Biochemist: The target is 6-carboxy-5,6,7,8-tetrahydropterin synthase from Lactobacillaceae, with this sequence: MSNKVLTYRLRTFINATHAVRWQGVQGVAHPHTWELILDIQPMTYPQPMKFEDIETVINDSIAVFSGEFLNTVAPFDDINPTLENFAEVLFDILTTALLKISCQLLDLSVGESPTRFINIALAQD

The binder is a nanobody, numbered sequentially along its chain, starting as: QLQLVESGGGLVQAGGSMRLSCAASRNSIVNAMGWHRQAPGKQRELVAKIANRATAYADSVKGRFTISRDNTKNTVYLQMNSLKVEDTAVYYCAAFKVRSPDAYWGQGTQVTVSS

Predicted complex (target, then binder):
Amino acid sequence: MSNKVLTYRLRTFINATHAVRWQGVQGVAHPHTWELILDIQPMTYPQPMKFEDIETVINDSIAVFSGEFLNTVAPFDDINPTLENFAEVLFDILTTALLKISCQLLDLSVGESPTRFINIALAQD
Amino acid sequence: QLQLVESGGGLVQAGGSMRLSCAASRNSIVNAMGWHRQAPGKQRELVAKIANRATAYADSVKGRFTISRDNTKNTVYLQMNSLKVEDTAVYYCAAFKVRSPDAYWGQGTQVTVSS
């Protein structure tokens, strides 16, 4: 039994605008370059993976948001497109996509700017 | 130590249904769980896996098998419908802890589909 764990750390970006709603009223639209940082653990250890293969899976799964006004893209046509909600939705989308290539998404950081990030991490024992 | 307890296997006629259960130790945090199977003379193969709300299936079982999870009981289920003779195998539960290098396996439960 190894006491080492291999994880992949990848960074990607989404260019998209959003308008946070206040009591159901759409606020001012703001463009962002959303920065995503992913910590990924393969389930089939030790199996080396190409970064390109992982990147393709990631980028394809989030492409629906690229260049869009988030408020018009499900589920943000219903739920408020806050940084927190976007991070939660992205975590679920990326978890589904990475599971198909036998990878676990351990950590996701989503930034609306270089100084404002939210982090979602899987709980540990 | 993480322990996995499988149940629900047995004999069933082709076209029938069966539900497998796998309970993980309640004191363990488990991120991903799944089912694999091994038919005689073959390698163990993935059947279905679940992490959070996401699921994935082998092509051979899509539309017939459904994996689900009760996080309050740390238990995963495999609902197998429209069973075929080729589904005959020992079914193994697998669990994957966060930042753990090893998969954890149950002892397996036999599923036999008769024509």
């Amino acid at each position: 039994m190894s006491n080492k764990v291999l994880t992949y750390r990848l960074r990607t970006f989404i260019n998209a605008t959003h308008a946070v709603r206040w009591q159901g009223v759409q606020g001012v639209a703001h463009p962002h370059t959303w920065e995503l940082i992913l910590d990924i653990q393969p389930m089939t250890y030790p199996q080396p993976m190409k970064f390109e293969d992982i990147e393709t899976v990631i980028n394809d799964s989030i492409a629906v948001f690229s260049g869009e006004f988030l408020n018009t893209v499900a589920p943000f046509d219903d739920i408020n497109p806050t940084l927190e909600n976007f991070a939660e939705v992205l975590f679920d989308i990326l978890t589904t996509a990475l599971l198909k290539i036998s990878c676990q998404l351990l950590d996701l950081s989503v930034g609306e700017s270089p100084t404002r990030f939210i982090n979602i991490a899987l709980a540990q024992d | 130590q993480l322990q996995l307890v499988e149940s629900g296997g047995g004999l069933v006629q082709a076209g029938g249904s069966m539900r497998l259960s796998c309970a993980a130790s309640r004191n363990s945090i488990v991120n991903a769980m799944g089912w694999h199977r091994q038919a005689p003379g073959k390698q163990r193969e993935l059947v279905a896996k679940i992490a959070n709300r996401a699921t994935a299936y082998a092509d051979s079982v899509k539309g017939r098998f459904t994996i689900s999870r009760d996080n309050t009981k740390n238990t995963v289920y495999l609902q197998m419908n429209s069973l075929k003779v080729e589904d005959t195998a020992v079914y193994y539960c697998a669990a994957f802890k966060v930042r753990s290098p090893d998969a954890y396996w149950g002892q397996g439960t036999q599923v036999t589909v008769s024509s």

Where does it sit?

Structural biologist: On a site made of a helix, neighbouring strands and loops, and both ends of the target chain. All structures and binding outcomes here are computed, not measured. Each mutant is compared with the parent, the best design so far.

Biochemist: Say whether V98→P hurts or helps binding.

Structural biologist: It is predicted to help, and this becomes the parent. In CDR3, valine touches target L122 and Q124, while proline keeps only L122. Binder P101 gains target S2, and binder A32 loses target Q104. Proline may stiffen the loop in a useful shape.

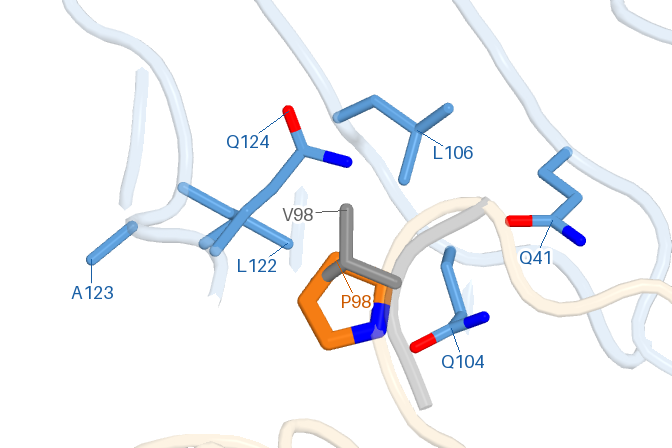
V98→P near target L122 and Q124, with the old side chain gray, the new one orange and target residues blue. Only one of the repeated predictions is pictured each time, with dashes for its possible hydrogen bonds; only those that persist from model to model count as bonds in the text.

Biochemist: Does A32→T leave affinity intact?

Structural biologist: Yes, predicted affinity is about the same, so the parent stays. This CDR1 position still rests on target M43, and threonine adds a hydrogen bond to target Q104 without evident benefit.

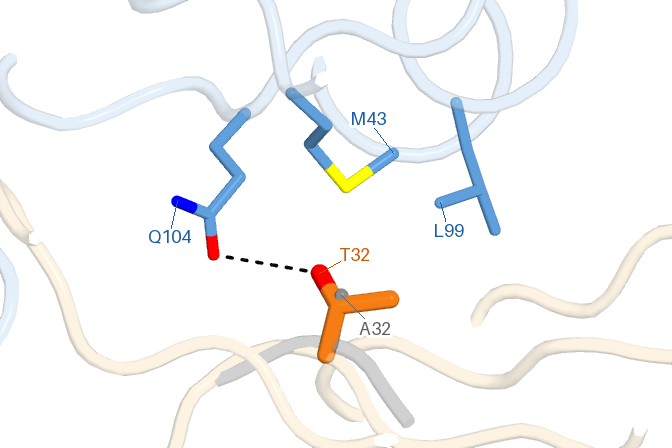
A32→T beside target M43, L99 and Q104.

Biochemist: Should I expect R99→I to boost binding?

Structural biologist: No, expect a steep decline. This CDR3 arginine lies against target L106 and Q124, its backbone hydrogen-bonded to target Q41. With isoleucine the binder cannot be placed reliably, suggesting that length or charge matters.

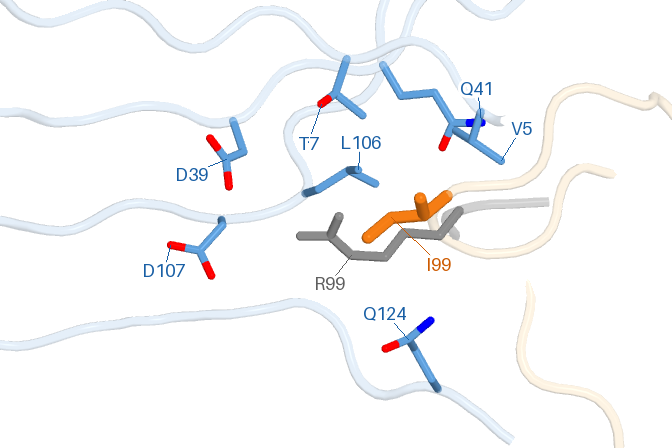
R99→I laid onto the parent's pose, near target Q41, L106 and Q124.

Biochemist: Rate I29→K for binding.

Structural biologist: Neutral, by prediction. Both CDR1 residues lie along the target's tail, A123 to D125, with a backbone hydrogen bond to D125. The added charge finds no salt bridge.

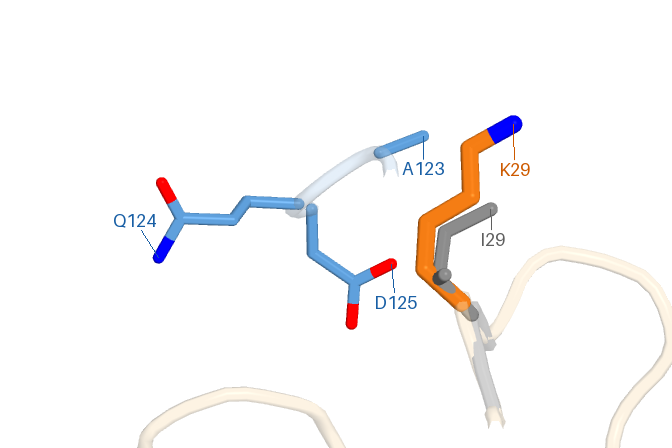
I29→K beside target A123, Q124 and D125.

Biochemist: Does R99→Q hurt or help?

Structural biologist: It hurts predicted binding badly. Arginine's contacts with target Q41, L106 and Q124 give way to an uncertain placement of the whole binder. Polarity alone seems insufficient.

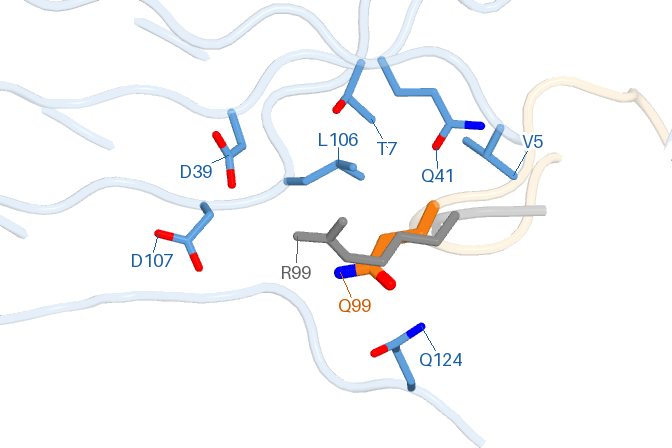
R99→Q overlaid on the parent's pose, near target D39, Q41 and L106.

Biochemist: Is affinity intact after I29→S?

Structural biologist: Yes, computed affinity holds. Serine gives up target A123 but adds hydrogen bonds to target D125, while binder N52 loses its bond to target D92. These changes may offset one another, and isoleucine stays.

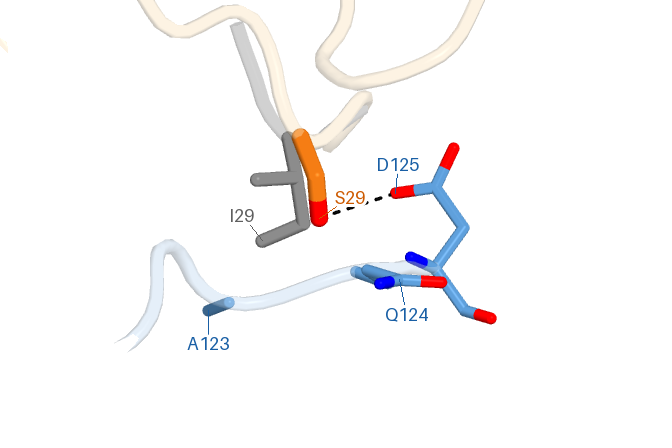
I29→S alongside target A123, Q124 and D125.

Biochemist: Should I expect a boost from S100→V?

Structural biologist: Yes, a boost is predicted, and valine is carried forward. Either CDR3 residue bonds to target Q41 through its backbone, and binder A32 loses touch with target M43. The contacts don't explain the gain.

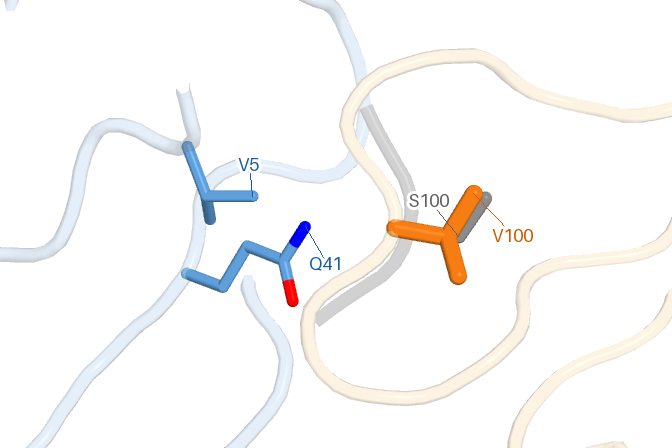
S100→V near target V5 and Q41.

Biochemist: How would you rate A56→D?

Structural biologist: Beneficial in the predictions, so it joins the parent. In CDR2, alanine only grazes target L99, whereas aspartate rests against target K100. Their opposite charges may help, although no salt bridge appears. Binder A32 also regains target M43 and Q104.

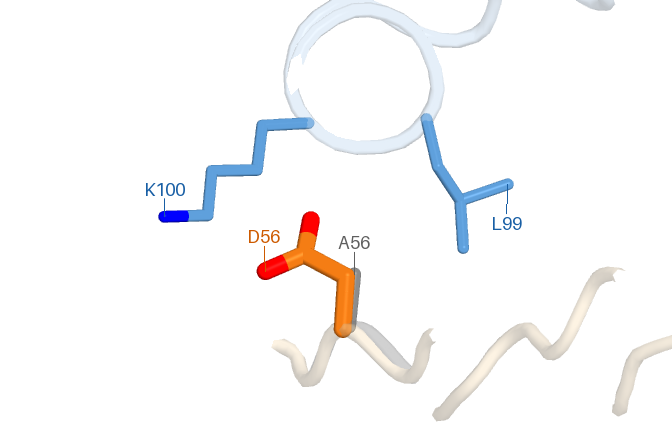
A56→D beside target L99 and K100.

Biochemist: Say whether D102→P hurts or helps.

Structural biologist: It hurts modelled binding. The CDR3 aspartate brushes target M1 and S2, while proline makes no lasting contact. Its ring may constrain this part of the loop awkwardly.

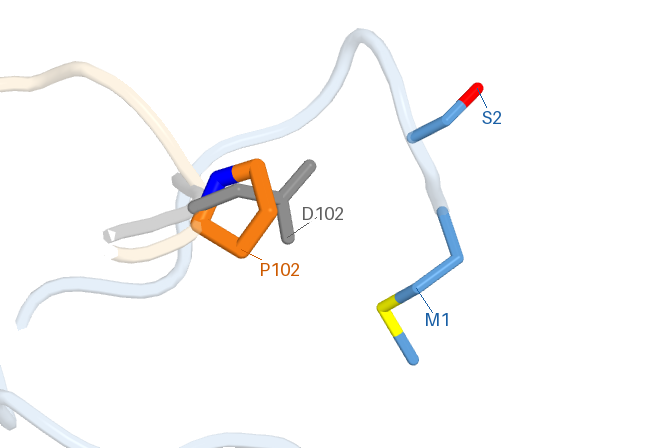
D102→P near target M1 and S2.

Biochemist: Does K49→W preserve affinity?

Structural biologist: No, predicted affinity drops. The CDR2 lysine touches target L99 and hydrogen-bonds to its backbone and to target S102. Tryptophan meets target M43 and L99 but makes neither bond, and the extra hydrophobic contact apparently cannot compensate.

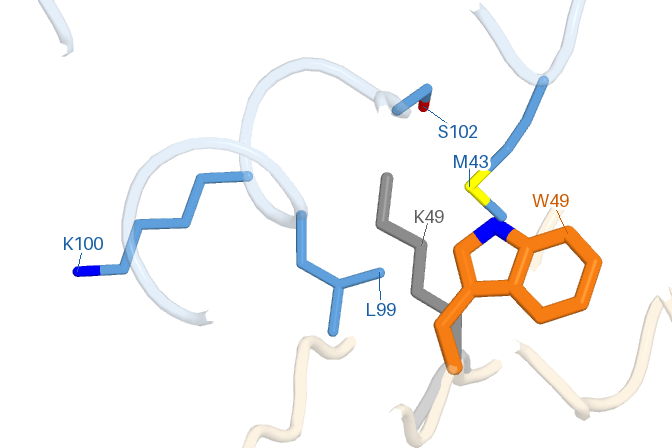
K49→W among target M43, L99 and S102.

Biochemist: Should I expect A32→V + F96→W to boost binding?

Structural biologist: Yes, expect a boost, and both enter the parent. Valine keeps target M43 and Q104 and also reaches L99. In CDR3, tryptophan retains phenylalanine's contact with target M43 and adds a hydrogen bond to its backbone. Binder N52 loses its bond to target D92. Fuller packing and tryptophan's ring NH could both contribute, but this mutant cannot separate them.

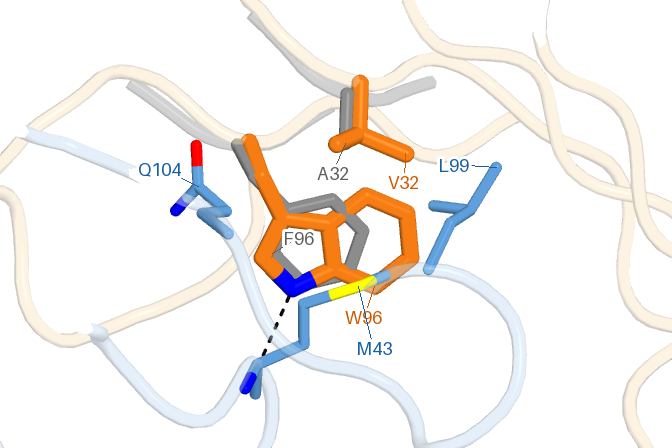
A32→V + F96→W beside target M43, L99 and Q104.

Biochemist: Rate A51→F.

Structural biologist: Very harmful, by prediction. This CDR2 alanine sits against target L99, whereas phenylalanine meets target T95 and L122 instead. The ring probably cannot fit where the methyl group does.

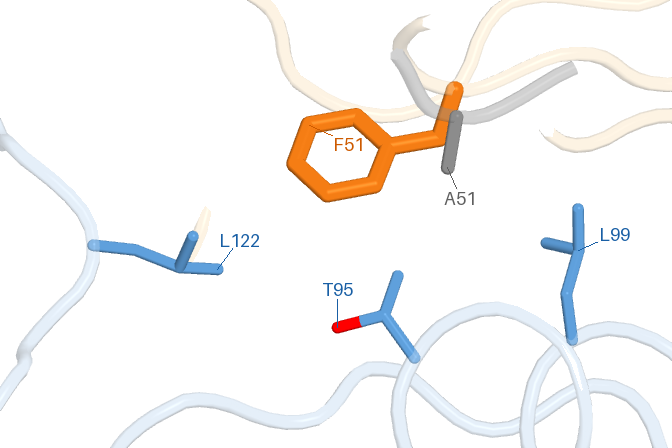
A51→F among target T95, L99 and L122.

Biochemist: Does V32→Q hurt or help?

Structural biologist: It is predicted to hurt greatly. Glutamine keeps target L99 but loses M43 and Q104. Binder N52 regains its bond to target D92, but binder K49 loses target M43, binder A51 loses target L99, and binder W96 loses its hydrogen bond. A longer, polar side chain seems to unsettle the whole hydrophobic patch.

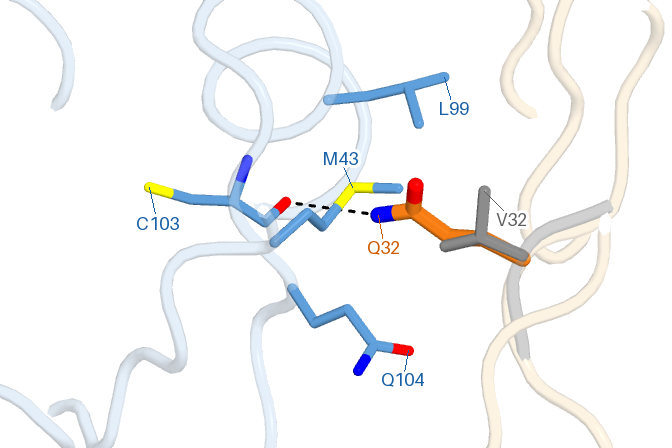
V32→Q near target M43, L99 and Q104.

Biochemist: Does K97→Y leave affinity intact?

Structural biologist: No, computed affinity falls. The CDR3 lysine forms a salt bridge with target D125, while tyrosine only skims target Q41, Q104 and D125. Binder S28 gains a hydrogen bond to that aspartate as binder I29 stops packing against it. Losing the charge pair is the likely cost.

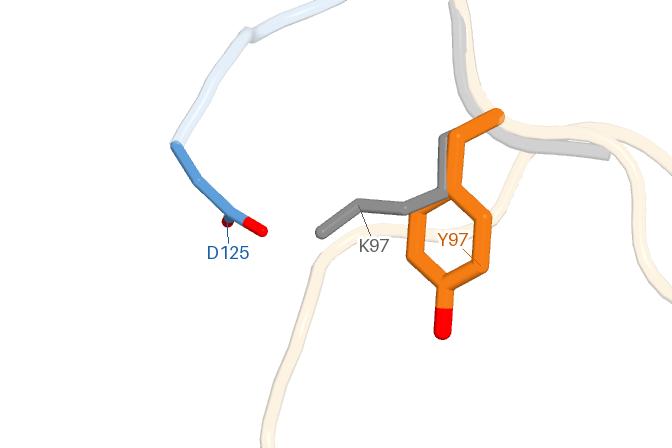
K97→Y beside target D125.

Biochemist: Should I expect stronger binding from R99→T?

Structural biologist: No, expect a large decline. Threonine keeps the backbone bond to target Q41 but loses target L106 and Q124. As with isoleucine and glutamine, arginine's reach or charge appears to be missed.

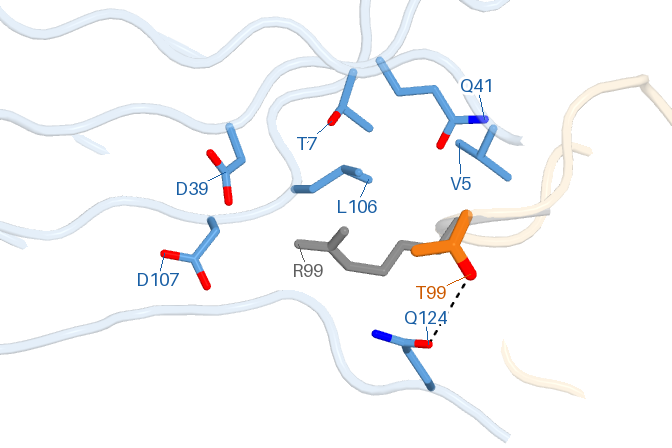
R99→T near target Q41, L106 and Q124.

Biochemist: Rate V100→S.

Structural biologist: Neutral in the predictions, so valine stays. The backbone bond to target Q41 persists. Valine's earlier advantage doesn't show in this parent, so it may depend on the surrounding residues.

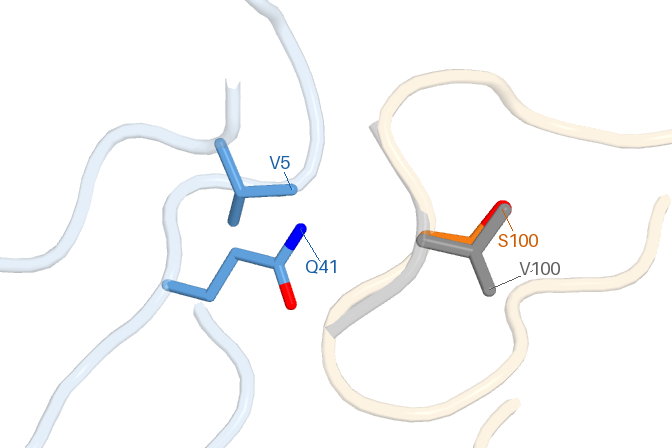
V100→S beside target V5 and Q41.

Biochemist: Say whether D102→Y hurts or helps.

Structural biologist: Neither, as modelled. In this parent, aspartate touches target M1 and hydrogen-bonds to the backbone of target S2, while tyrosine keeps only M1. That bond seems dispensable, which fits the idea that proline's problem is loop shape.

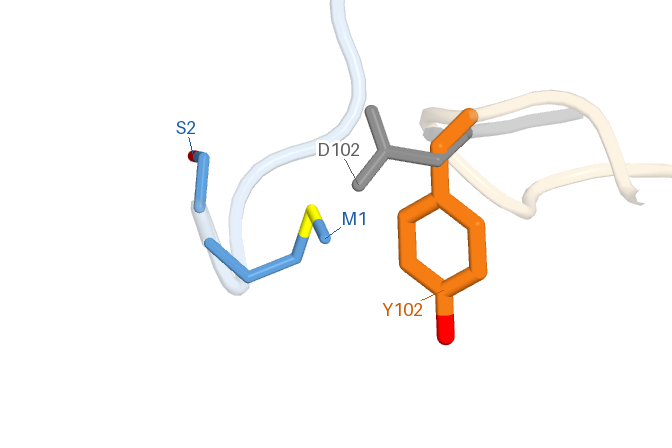
D102→Y beside target M1 and S2.

Biochemist: Does affinity survive V32→S?

Structural biologist: No, it is predicted to drop. Valine nestles against target M43, L99 and Q104, whereas serine hardly reaches M43 and Q104. Binder N52 recovers its bond to target D92, but that seems a poor trade for hydrophobic packing.

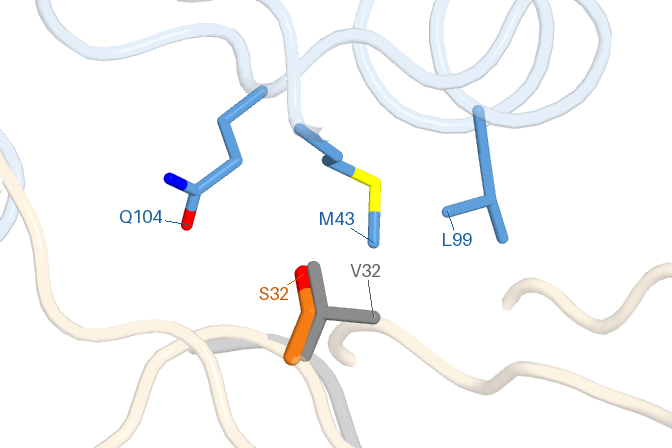
V32→S among target M43, L99 and Q104.

Biochemist: Should I expect a boost from I29→R + W96→L?

Structural biologist: No, expect a decline. Arginine keeps isoleucine's contacts with the target's tail. Leucine touches target M43 and Q104 but lacks tryptophan's bond to the M43 backbone. Since binder position 29 tolerates lysine and serine, W96→L is the likelier cause, though neither substitution is tested alone.

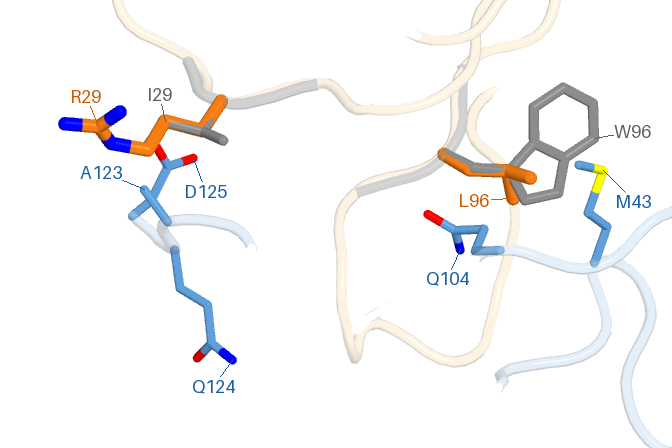
I29→R + W96→L with target M43, Q104 and A123 to D125.

Biochemist: Which design comes out best overall?

Structural biologist: The one carrying A32→V + A56→D + F96→W + V98→P + S100→V. It is predicted to bind far better than the start, with a confidently modelled interface. Its sequence is: QLQLVESGGGLVQAGGSMRLSCAASRNSIVNVMGWHRQAPGKQRELVAKIANRATDYADSVKGRFTISRDNTKNTVYLQMNSLKVEDTAVYYCAAWKPRVPDAYWGQGTQVTVSS

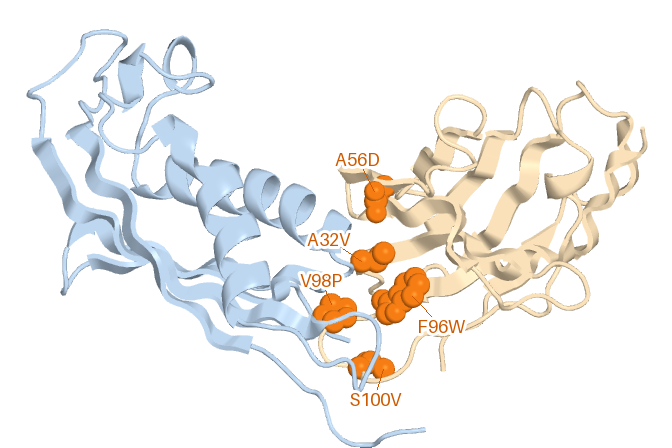
The final complex, with the target pale blue, the binder pale orange and side chains that differ from the start as orange spheres.

Biochemist: What does this target want from a binder?

Structural biologist: The predictions favor a close fit around target M43 and L99. On the binder, that means compact, hydrophobic V32 together with W96, a small residue at 51, and K49 bonding to the target's backbone. They also favor the long binder R99 across target L106 and Q124, binder P98 against target L122, and complementary charges, with binder K97 at target D125 and binder D56 near target K100.

Binder positions 29, 100 and 102 are more forgiving, perhaps because the first two bond through their backbones and the third meets only the tip of the target chain. The predictions argue most strongly against replacing binder R99, adding a bulky ring at 51 or placing glutamine at 32. They also disfavor serine at 32, proline at 102, aromatic replacements for K49 and K97, and probably leucine at 96.